# Design review of an antibody Fv against an HMA domain-containing protein

The target was an HMA domain-containing protein: MSAQTDTPASVTTVYKVTGMSCGHCEGSVSGEISQIPGVTSVRAVASSGEVTVVSEAPLDDEAVRAAVDEAGFELAGKA

The starting Fv, with each chain numbered sequentially, was: VH: EVQLVQSGAEVKKPGASVKVSCKASGFTSTKPNIHWVRQRPGQGLEWIGWIFGRDGGTMFDPKFQGKARITVDASISTAYLELSRLRSDDTAVYYCSRNLGRYWGQGTLVTVSS VL: AVVMTQTPLSLPVTLGQPASISCKSSQSLALTEDINELNWFQQRPGQSPKRLIYLASRRDSGVPDRFSGSGSGTDFTLKISRVEAEDLGVYYCWQYLHLPFTFGQGTKLEIK

Folding the sequences together gives this model.
């Protein structure tokens, strides 16, 4: 009965990232976010600024901001 | 600390080329996305273009297409702006910038005179 | 290309008084209803530009709270609630939604 609390399902989080204008930007953002431990997939869409991240557990918002900063863009928040 | 350090001032004759460097430090990635901006004497800021360090892709304002070339040497975290066939109206301070203007280099004065 | 029009181009002020700078774009800068891709920069004499405001209204780290940005769509404003001597210089708006990215002409803030 308590066993399911020990192995949570994967988490999907949508972030807003500003400054992306093309596929090169999408690649930069997804590449940096993919390096955060526990991230399993990333899809960045420049036209909307939406970045969909699938991870094993909820991510530290500061880790996501650092990855977005490293890519050269701005984390605007969660969608 | 995070820094963008540019190469020193250049004096060139018309028709020459110049290559300005911008070394990024204090970042964990060696593959920077770098913007270049021009400021002619007494004038405002003009966006030239940018490069994506991850894949080497570039984009330019059309008025600099064919005049400017931007490259990256990821091994030393350095971007370059090359200007060809210099004219006197290319005299300006050239800035590199990162993170949508959060970080700026100190500027490089390029003077073109005969 | 998107034209960014700043007014006024020269703004004489008395220290301690408010200042207001307008920036209008020829196209909407809204990525979403709430997100406008416009920054404000300050350039003091002889220095590199410094970012003050990003996303139209967010103050950058270390920027005094006397600076505020507002607006959406095509109309944006930078306000300084009480001008100090270190605020003198040229202010630029910059859009980064539409390629090529474009600056306003600049507004020179100077002492009366």
């Amino acid at each position: 009965m308590s066993a399911q609390t020990d192995t949570p399902a994967s988490v999907t989080t949508v972030y807003k990232v500003t400054g992306m204008s093309c596929g090169h930007c999408e690649g930069s953002v997804s590449g940096e976010i993919s390096q955060i431990p526990g991230v399993t997939s990333v899809r960045a869409v420049a036209s909307s600024g939406e970045v969909t991240v699938v991870s094993e557990a909820p991510l530290d918002d500061e880790a996501v901001r650092a990855a977005v900063d490293e890519a050269g863009f701005e984390l605007a928040g969660k969608a | 600390e995070v820094q963008l350090v540019q190469s020193g001032a250049e004096v060139k004759k018309p028709g020459a080329s110049v290559k300005v460097s911008c070394k990024a430090s204090g970042f964990t990635s060696t593959k920077p996305n770098i913007h270049w901006v021009r400021q002619r004497p007494g004038q405002g800021l003009e966006w030239i273009g940018w490069i994506f360090g991850r894949d080497g892709g570039t984009m330019f304002d059309p008025k600099f297409q064919g005049k400017a070339r931007i490259t990256v040497d990821a091994s030393i975290s350095t971007a370059y702006l090359e200007l060809s066939r210099l004219r006197s109206d290319d005299t300006a301070v050239y800035y590199c910038s990162r993170n949508l203007g959060r970080y700026w280099g100190q500027g490089t004065l390029v003077t073109v005179s005969s | 290309a998107v034209v960014m029009t700043q007014t006024p181009l020269s703004l004489p002020v008395t220290l301690g008084q408010p200042a207001s700078i307008s920036c209008k774009s020829s196209q909407s800068l809204a990525l979403t209803e709430d997100i406008n891709e416009l920054n404000w920069f300050q350039q003091r004499p002889g220095q590199s530009p410094k970012r003050l405001i990003y996303l139209a209204s967010r103050r950058d780290s270390g920027v005094p709270d006397r600076f505020s940005g507002s607006g959406s769509g095509t109309d944006f404003t930078l306000k300084i609630s009480r001008v100090e001597a270190e605020d003198l210089g040229v202010y630029y708006c910059w859009q980064y939604l539409h390629l090529p990215f474009t600056f306003g002409q600049g507004t020179k803030l100077e002492i009366k």

All structures and effects on binding described here are a prediction model's estimates, presumably reasonable but never measured.

Step 1. Light L31Y+L99Y had a strongly negative predicted effect relative to the starting design, which served as the first parent. In that parent, light Leu31 rested against target Ser48 and light Leu99 against target Ser21, both in target loops. The variant could not be placed reliably on the target, so its contacts were unknown. Tyrosine may have been too bulky for one or both sites.

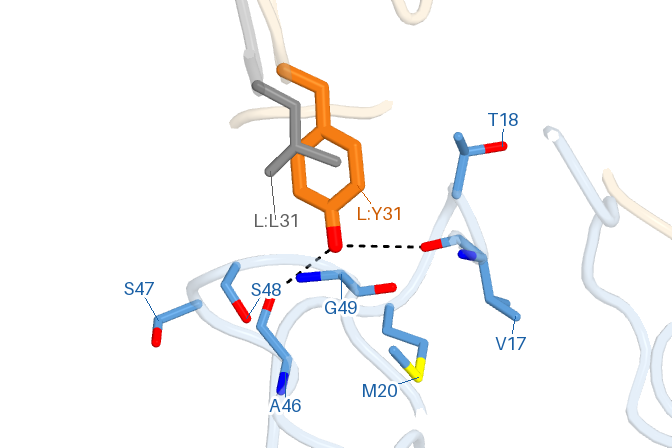
Light L31Y is shown with the old side chain in gray, the new one in orange and target residues, including Thr18, Met20 and Ser48, in blue. In every panel, a dashed line is a polar contact in that particular model; only those that persist from model to model count as bonds in the text.

Step 2. Heavy F27W+F52Y+N99R with light Y54N came out far behind the parent in the prediction. Heavy Phe52 had covered target Cys22, His24 and Cys25, while heavy Asn99 had hydrogen-bonded to the backbone of target Asp69 and lain against Gly72. Light Tyr54 had met target Glu74, and heavy Phe27 had only grazed Glu70. No dependable binding arrangement emerged. A long arginine may have fitted poorly so near the target backbone, but no single replacement could be blamed.

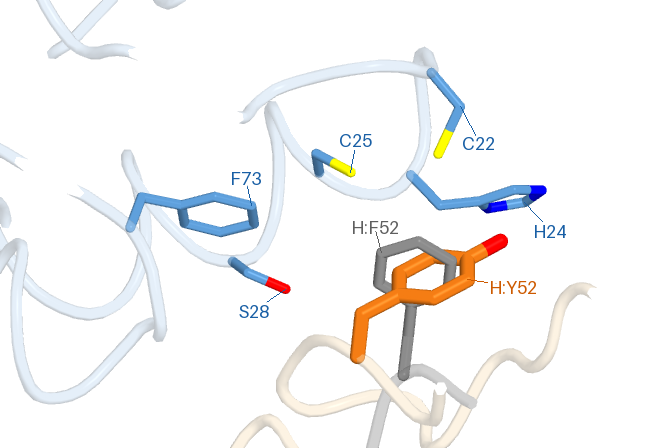
Heavy F52Y is shown with target Cys22, His24, Cys25, Ser28 and Phe73.

Step 3. Heavy S29N+M59Y gave a poorer predicted binder than the parent. Heavy Ser29 had sat against target Glu70 and bonded to it through its own backbone. Asn29 kept that bond and added hydrogen bonds to target Glu32 and the Glu70 backbone, though it lost the close packing. Heavy Tyr59 retained the methionine's contact with target Cys22 and also reached His24. These apparently richer contacts did not explain the decline.

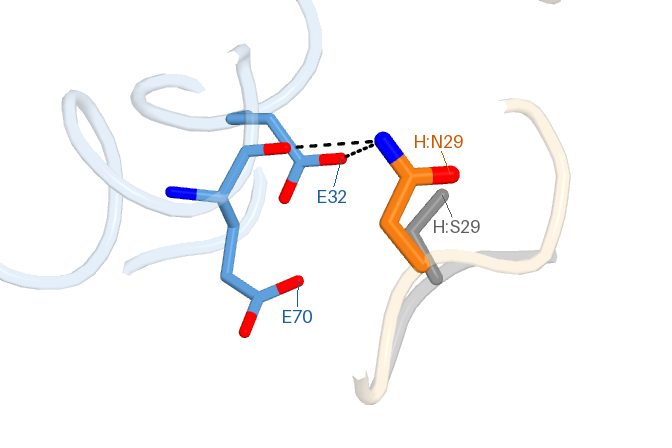
Heavy S29N is shown beside target Glu32 and Glu70.

Step 4. Heavy F27I with light L55S was predicted to be strongly deleterious. Light Leu55 had lain across target strand residues Thr18 and Ala76, whereas heavy Phe27 had made only marginal contact with target Glu70. The new complex was too uncertain to interpret. Serine plausibly removed useful nonpolar cover from the strands, although isoleucine could also have disturbed the first heavy-chain loop.

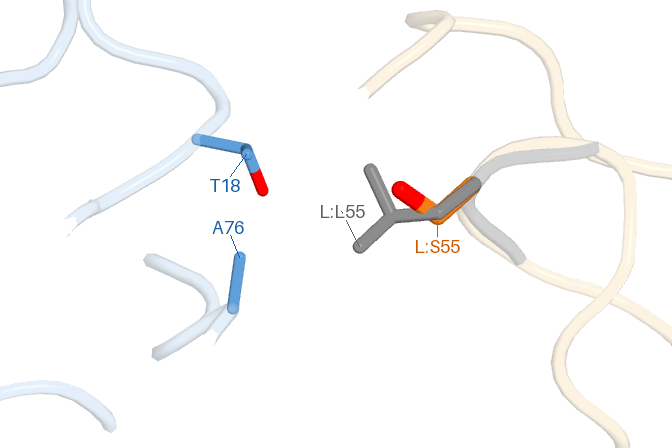
Light L55S is shown near target Thr18 and Ala76, with the variant laid onto the parent's pose.

Step 5. Heavy T30G came out ahead in the prediction and became the new parent. Neither threonine nor glycine at this position contacted the target consistently. Elsewhere, light Ile35 gained contact with target Thr18, and light Leu55 lost contact with target Ala76. These shifts offered no clear explanation. Because glycine permits backbone angles that threonine disfavors, it may have eased the loop that presented heavy Thr28 and Ser29 to target Glu70.

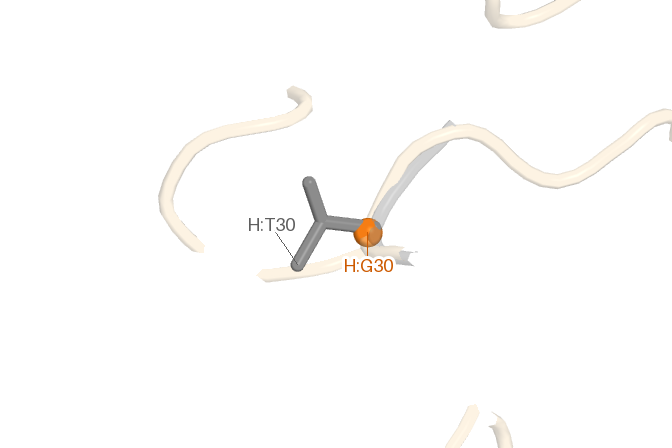
Heavy T30G is shown with no target residue close enough to be drawn.

Step 6. Light I35N was predicted to be roughly neutral, and the parent was retained. Isoleucine had touched target Lys16 and Thr18, while asparagine found no lasting partner. Target Thr18 instead met heavy Leu100 and hydrogen-bonded to light Glu37, and light Leu55 regained target Ala76. Against this, heavy Asn99 lost a hydrogen bond to target Asp69, and light Leu99 left target Ser21. The gains and losses may simply have balanced.

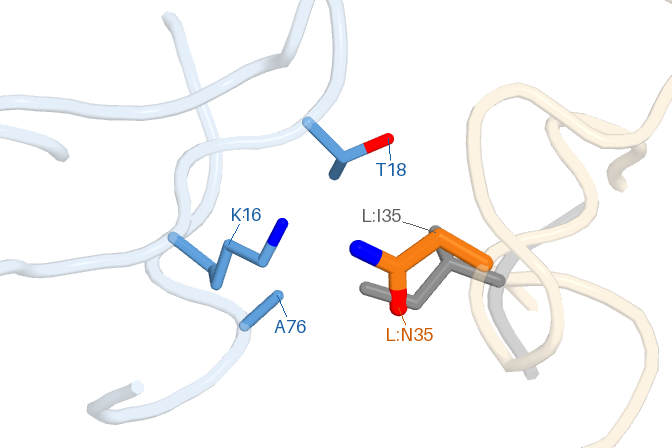
Light I35N is shown with target Lys16, Thr18 and Ala76.

Step 7. Light L31R scored far below the parent in predicted binding. Arginine preserved the leucine's contact with target Ser48 and added hydrogen bonds to the backbones of target Met20, Ala46 and Ser47, so the contacts alone did not account for the result. One possibility was that those bonds failed to repay the cost of stripping water from a charged, flexible side chain and holding it still.

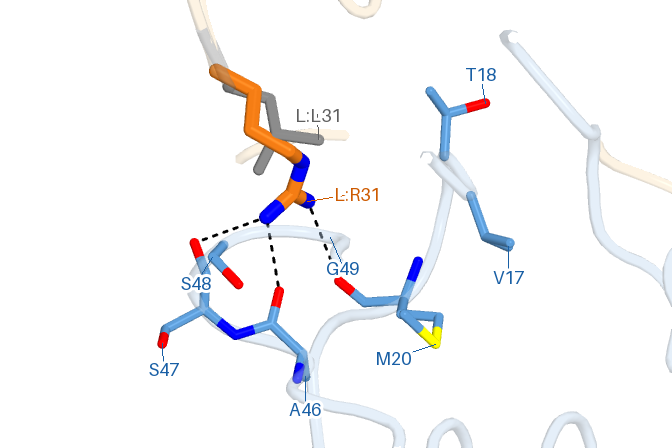
Light L31R is shown among target residues including Met20, Ala46, Ser47 and Ser48.

Step 8. For heavy S29H+N33S+F52N with light R58W, the predicted effect was strongly negative. In the parent, heavy Ser29 had engaged target Glu70, heavy Asn33 had bonded to target Ser28 and the Ala71 backbone, and heavy Phe52 had covered target Cys22, His24 and Cys25. Light Arg58 had bonded to the backbone of target Ala76. The variant's position on the target remained unresolved. Shortening heavy Asn33 and removing the Phe52 ring were plausible causes, but neither was tested alone.

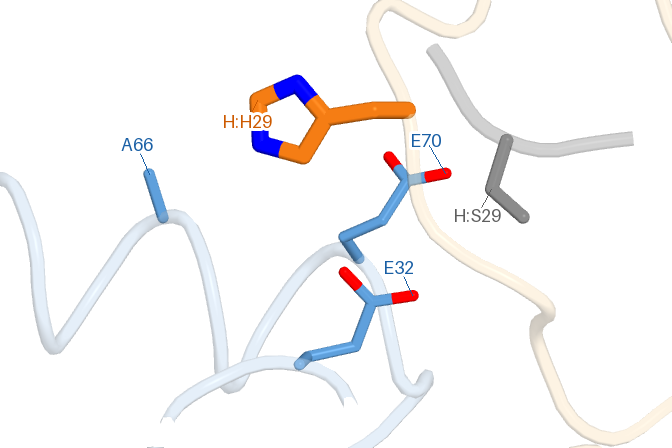
Heavy S29H is shown near target Glu32, Ala66 and Glu70, with the variant superimposed on the parent's pose.

Step 9. Light L31F+T32S+L99V+F101A produced a much poorer predicted binder. Light Leu31 had contacted target Ser48, light Thr32 had contacted target Lys16, and light Leu99 and Phe101 had both leaned on target Ser21. The prediction gave no trustworthy picture of the new contacts. Shrinking both neighbors of target Ser21 may have left a gap, and phenylalanine at light position 31 may have crowded the Ser48 loop.

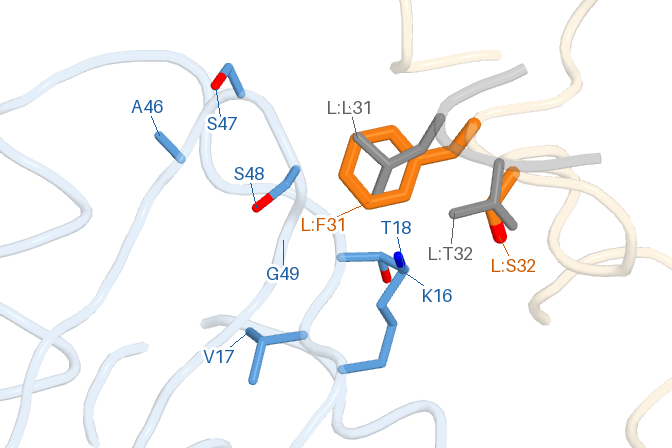
Light L31F+T32S is shown with target residues including Lys16, Thr18 and Ser48.

Step 10. Light T32D+F101Q was predicted to be beneficial, and both replacements joined heavy T30G in the parent. Where light Thr32 had merely rested against target Lys16, aspartate formed a salt bridge. Light Gln101 gave up the phenylalanine's contact with target Ser21, and light Glu37 gained contact with target Thr18. Pairing a negative charge with the lysine was the likeliest source of the gain, although the two replacements were not separated.

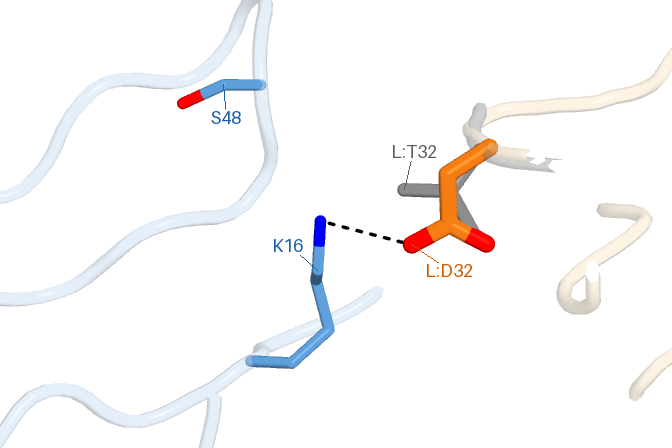
Light T32D is shown beside target Lys16 and Ser48.

Step 11. Heavy R54G with light R58Y came out behind in the prediction. In this parent, heavy Arg54 lay against target Gly31, and light Arg58 only brushed target Leu75 and Ala76. Neither new residue held a consistent contact, and heavy Ser29 also lost its packing against target Glu70. Removing the side chain at heavy position 54 may have left the nearby target helix less well covered, though the tyrosine could have contributed.

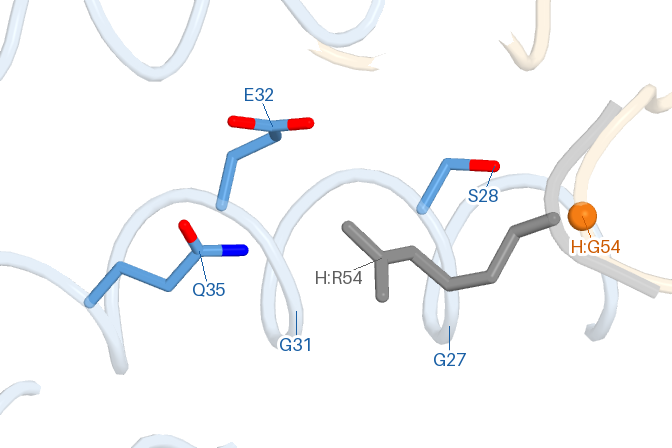
Heavy R54G is shown with target Gly27, Ser28, Gly31, Glu32 and Gln35.

Step 12. Heavy I34M+F52L with light E37G+Y96F fell far behind the parent in the prediction. Heavy Ile34 had made no regular target contact, but heavy Phe52 had covered target Cys22, His24 and Cys25. Light Glu37 had touched target Thr18 and bonded to the backbone of Gly19, a residue that light Tyr96 also contacted. No reliable complex was obtained. Losing the flat ring of heavy Phe52 or the hydrogen bond from light Glu37 could each have mattered.

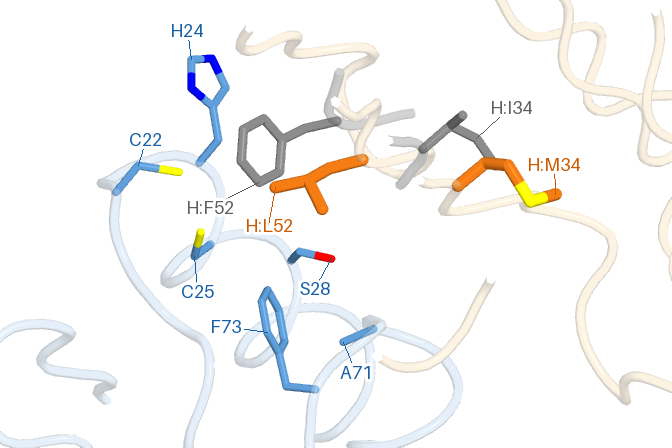
Heavy I34M+F52L is shown with target residues including Cys22, His24, Cys25 and Phe73.

Step 13. Heavy N99T+R102Y had a large negative predicted effect. Heavy Thr99 stayed against target Gly72 but lost the asparagine's hydrogen bonds to the side chain and backbone of target Asp69. Heavy Tyr102 lost the arginine's salt bridge to that same aspartate, while also removing a positive charge close to target Arg65. Heavy Leu100 gained contact with target Gly19. Releasing target Asp69 from both heavy-chain residues probably outweighed these compensations.

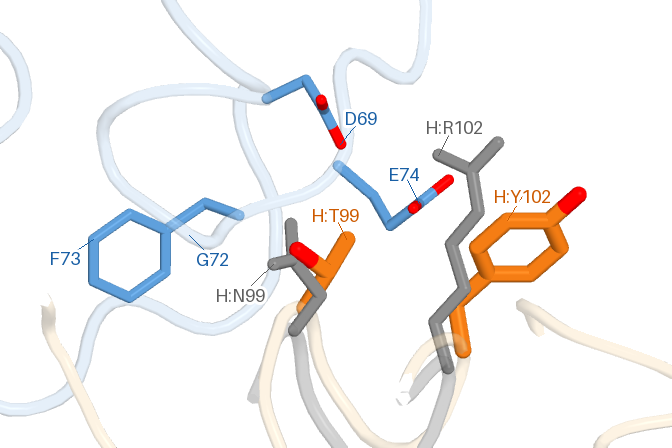
Heavy N99T+R102Y is shown with target Asp69, Gly72, Phe73 and Glu74.

Step 14. Heavy F27L+R102N came out about level with the parent in the prediction and was not carried forward. Heavy Leu27 contacted target Glu70 as phenylalanine had. Heavy Asn102 lost both the salt bridge to target Asp69 and the unfavorable proximity to Arg65, while heavy Arg54 gained a bond to the backbone of target Gly27. The salt bridge thus appeared dispensable here. This suggested that the loss in step 13 came from replacing heavy Asn99, from the tyrosine itself, or from changing both positions together.

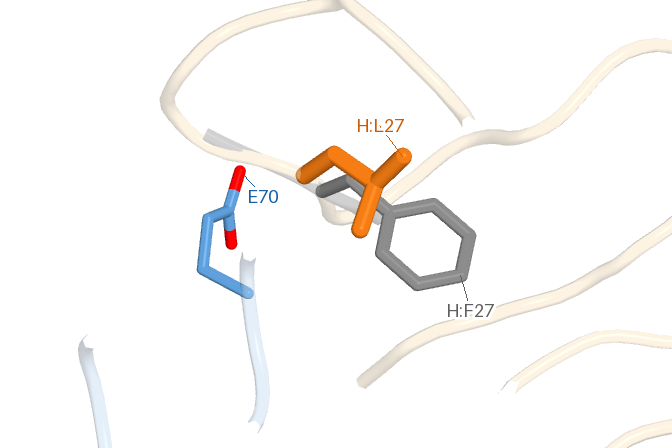
Heavy F27L is shown next to target Glu70.

Step 15. Heavy F27D+S29W+G57T with light R58S was predicted to be highly deleterious. Heavy Asp27 lost contact with target Glu70, heavy Trp29 only skimmed it where serine had hydrogen-bonded, and heavy Thr28 lost its backbone bond to it. Light Ser58 dropped the arginine's faint contacts with target Leu75 and Ala76. Heavy Thr57 met target His24 more closely than glycine had, and light Tyr96 gained a backbone bond to target Ser21, but heavy Asp55 no longer lay against His24. An acidic residue and a bulky ring near target Glu70 had probably loosened the loop's hold on it.

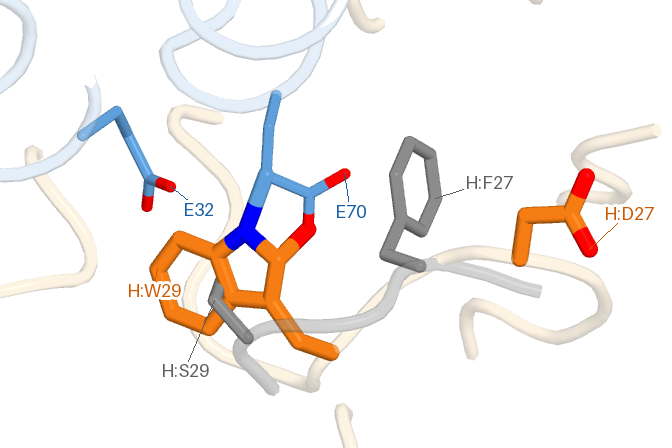
Heavy F27D+S29W is shown with target Glu32 and Glu70.

Step 16. Heavy K31F+R54H with light I35N+Q101F gave a better predicted binder and was kept. Heavy His54 exchanged the arginine's contact with target Gly31 for contacts with helix residues His24, Gly27 and Ser28, including a hydrogen bond to Ser28. Heavy position 31 had no stable target contact before or after. Light Asn35 met target Thr18 where isoleucine had met Lys16, and the restored light Phe101 returned to target Ser21. Light Leu31 also reached target Thr18, while heavy Arg98 lost its bond to the backbone of target Glu70. Histidine's compact, polar ring plausibly suited the helix, but its share of the gain was not isolated.

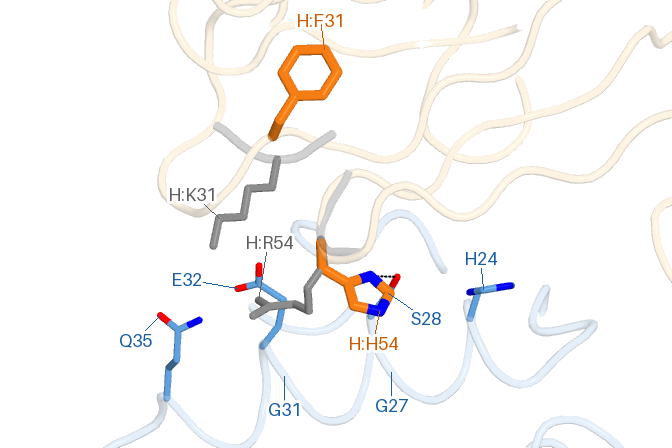
Heavy K31F+R54H is shown with target residues including His24, Gly27, Ser28 and Gly31.

The design from step 16 was the best overall and came out far ahead of the start in predicted binding, with a confidently modelled interface. It carried heavy T30G+K31F+R54H and light T32D+I35N, light position 101 having reverted to phenylalanine.

Its sequence was: VH: EVQLVQSGAEVKKPGASVKVSCKASGFTSGFPNIHWVRQRPGQGLEWIGWIFGHDGGTMFDPKFQGKARITVDASISTAYLELSRLRSDDTAVYYCSRNLGRYWGQGTLVTVSS VL: AVVMTQTPLSLPVTLGQPASISCKSSQSLALDEDNNELNWFQQRPGQSPKRLIYLASRRDSGVPDRFSGSGSGTDFTLKISRVEAEDLGVYYCWQYLHLPFTFGQGTKLEIK

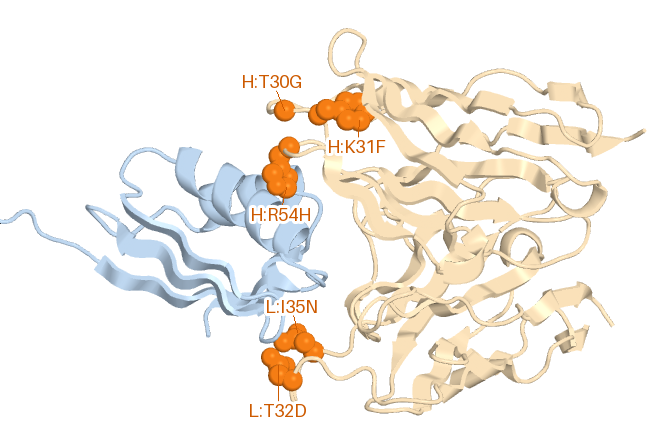
The whole final complex is shown with the target in pale blue, the binder in pale orange and the side chains that differ from the start as orange spheres.

On the heavy chain, the predictions favored aromatic Trp50 and Phe52 over the target patch formed by Cys22, His24, Cys25 and Phe73, with compact polar residues around it. These included heavy Thr28 and Ser29 at target Glu70, heavy Asn33 and His54 at target Ser28, and heavy Asn99 at target Asp69. Glycine was preferred to threonine at heavy position 30, the only gain traced to a single replacement. Heavy Thr28 and Trp50 were never varied, so their roles rested on modelled contacts alone.

On the light chain, the predictions favored an acidic residue at position 32 facing target Lys16, leucines at positions 31 and 55 near target Ser48 and Thr18, and nonpolar contact from Leu99 at target Ser21, with position 101 more tolerant. The best design also retained light Glu37 at the backbone of target Gly19 and the untested salt bridge from light Arg51 to target Glu74.

The clearest replacement to avoid was arginine at light position 31. The predictions also disfavored combinations that put an aromatic ring there, replaced heavy Ser29, Phe52 or Asn99, or brought a negative charge toward target Glu70, although those changes were never tried singly. Overall, they favored preserving the close fit at these sites, and extra hydrogen bonds alone were a poor guide to predicted binding.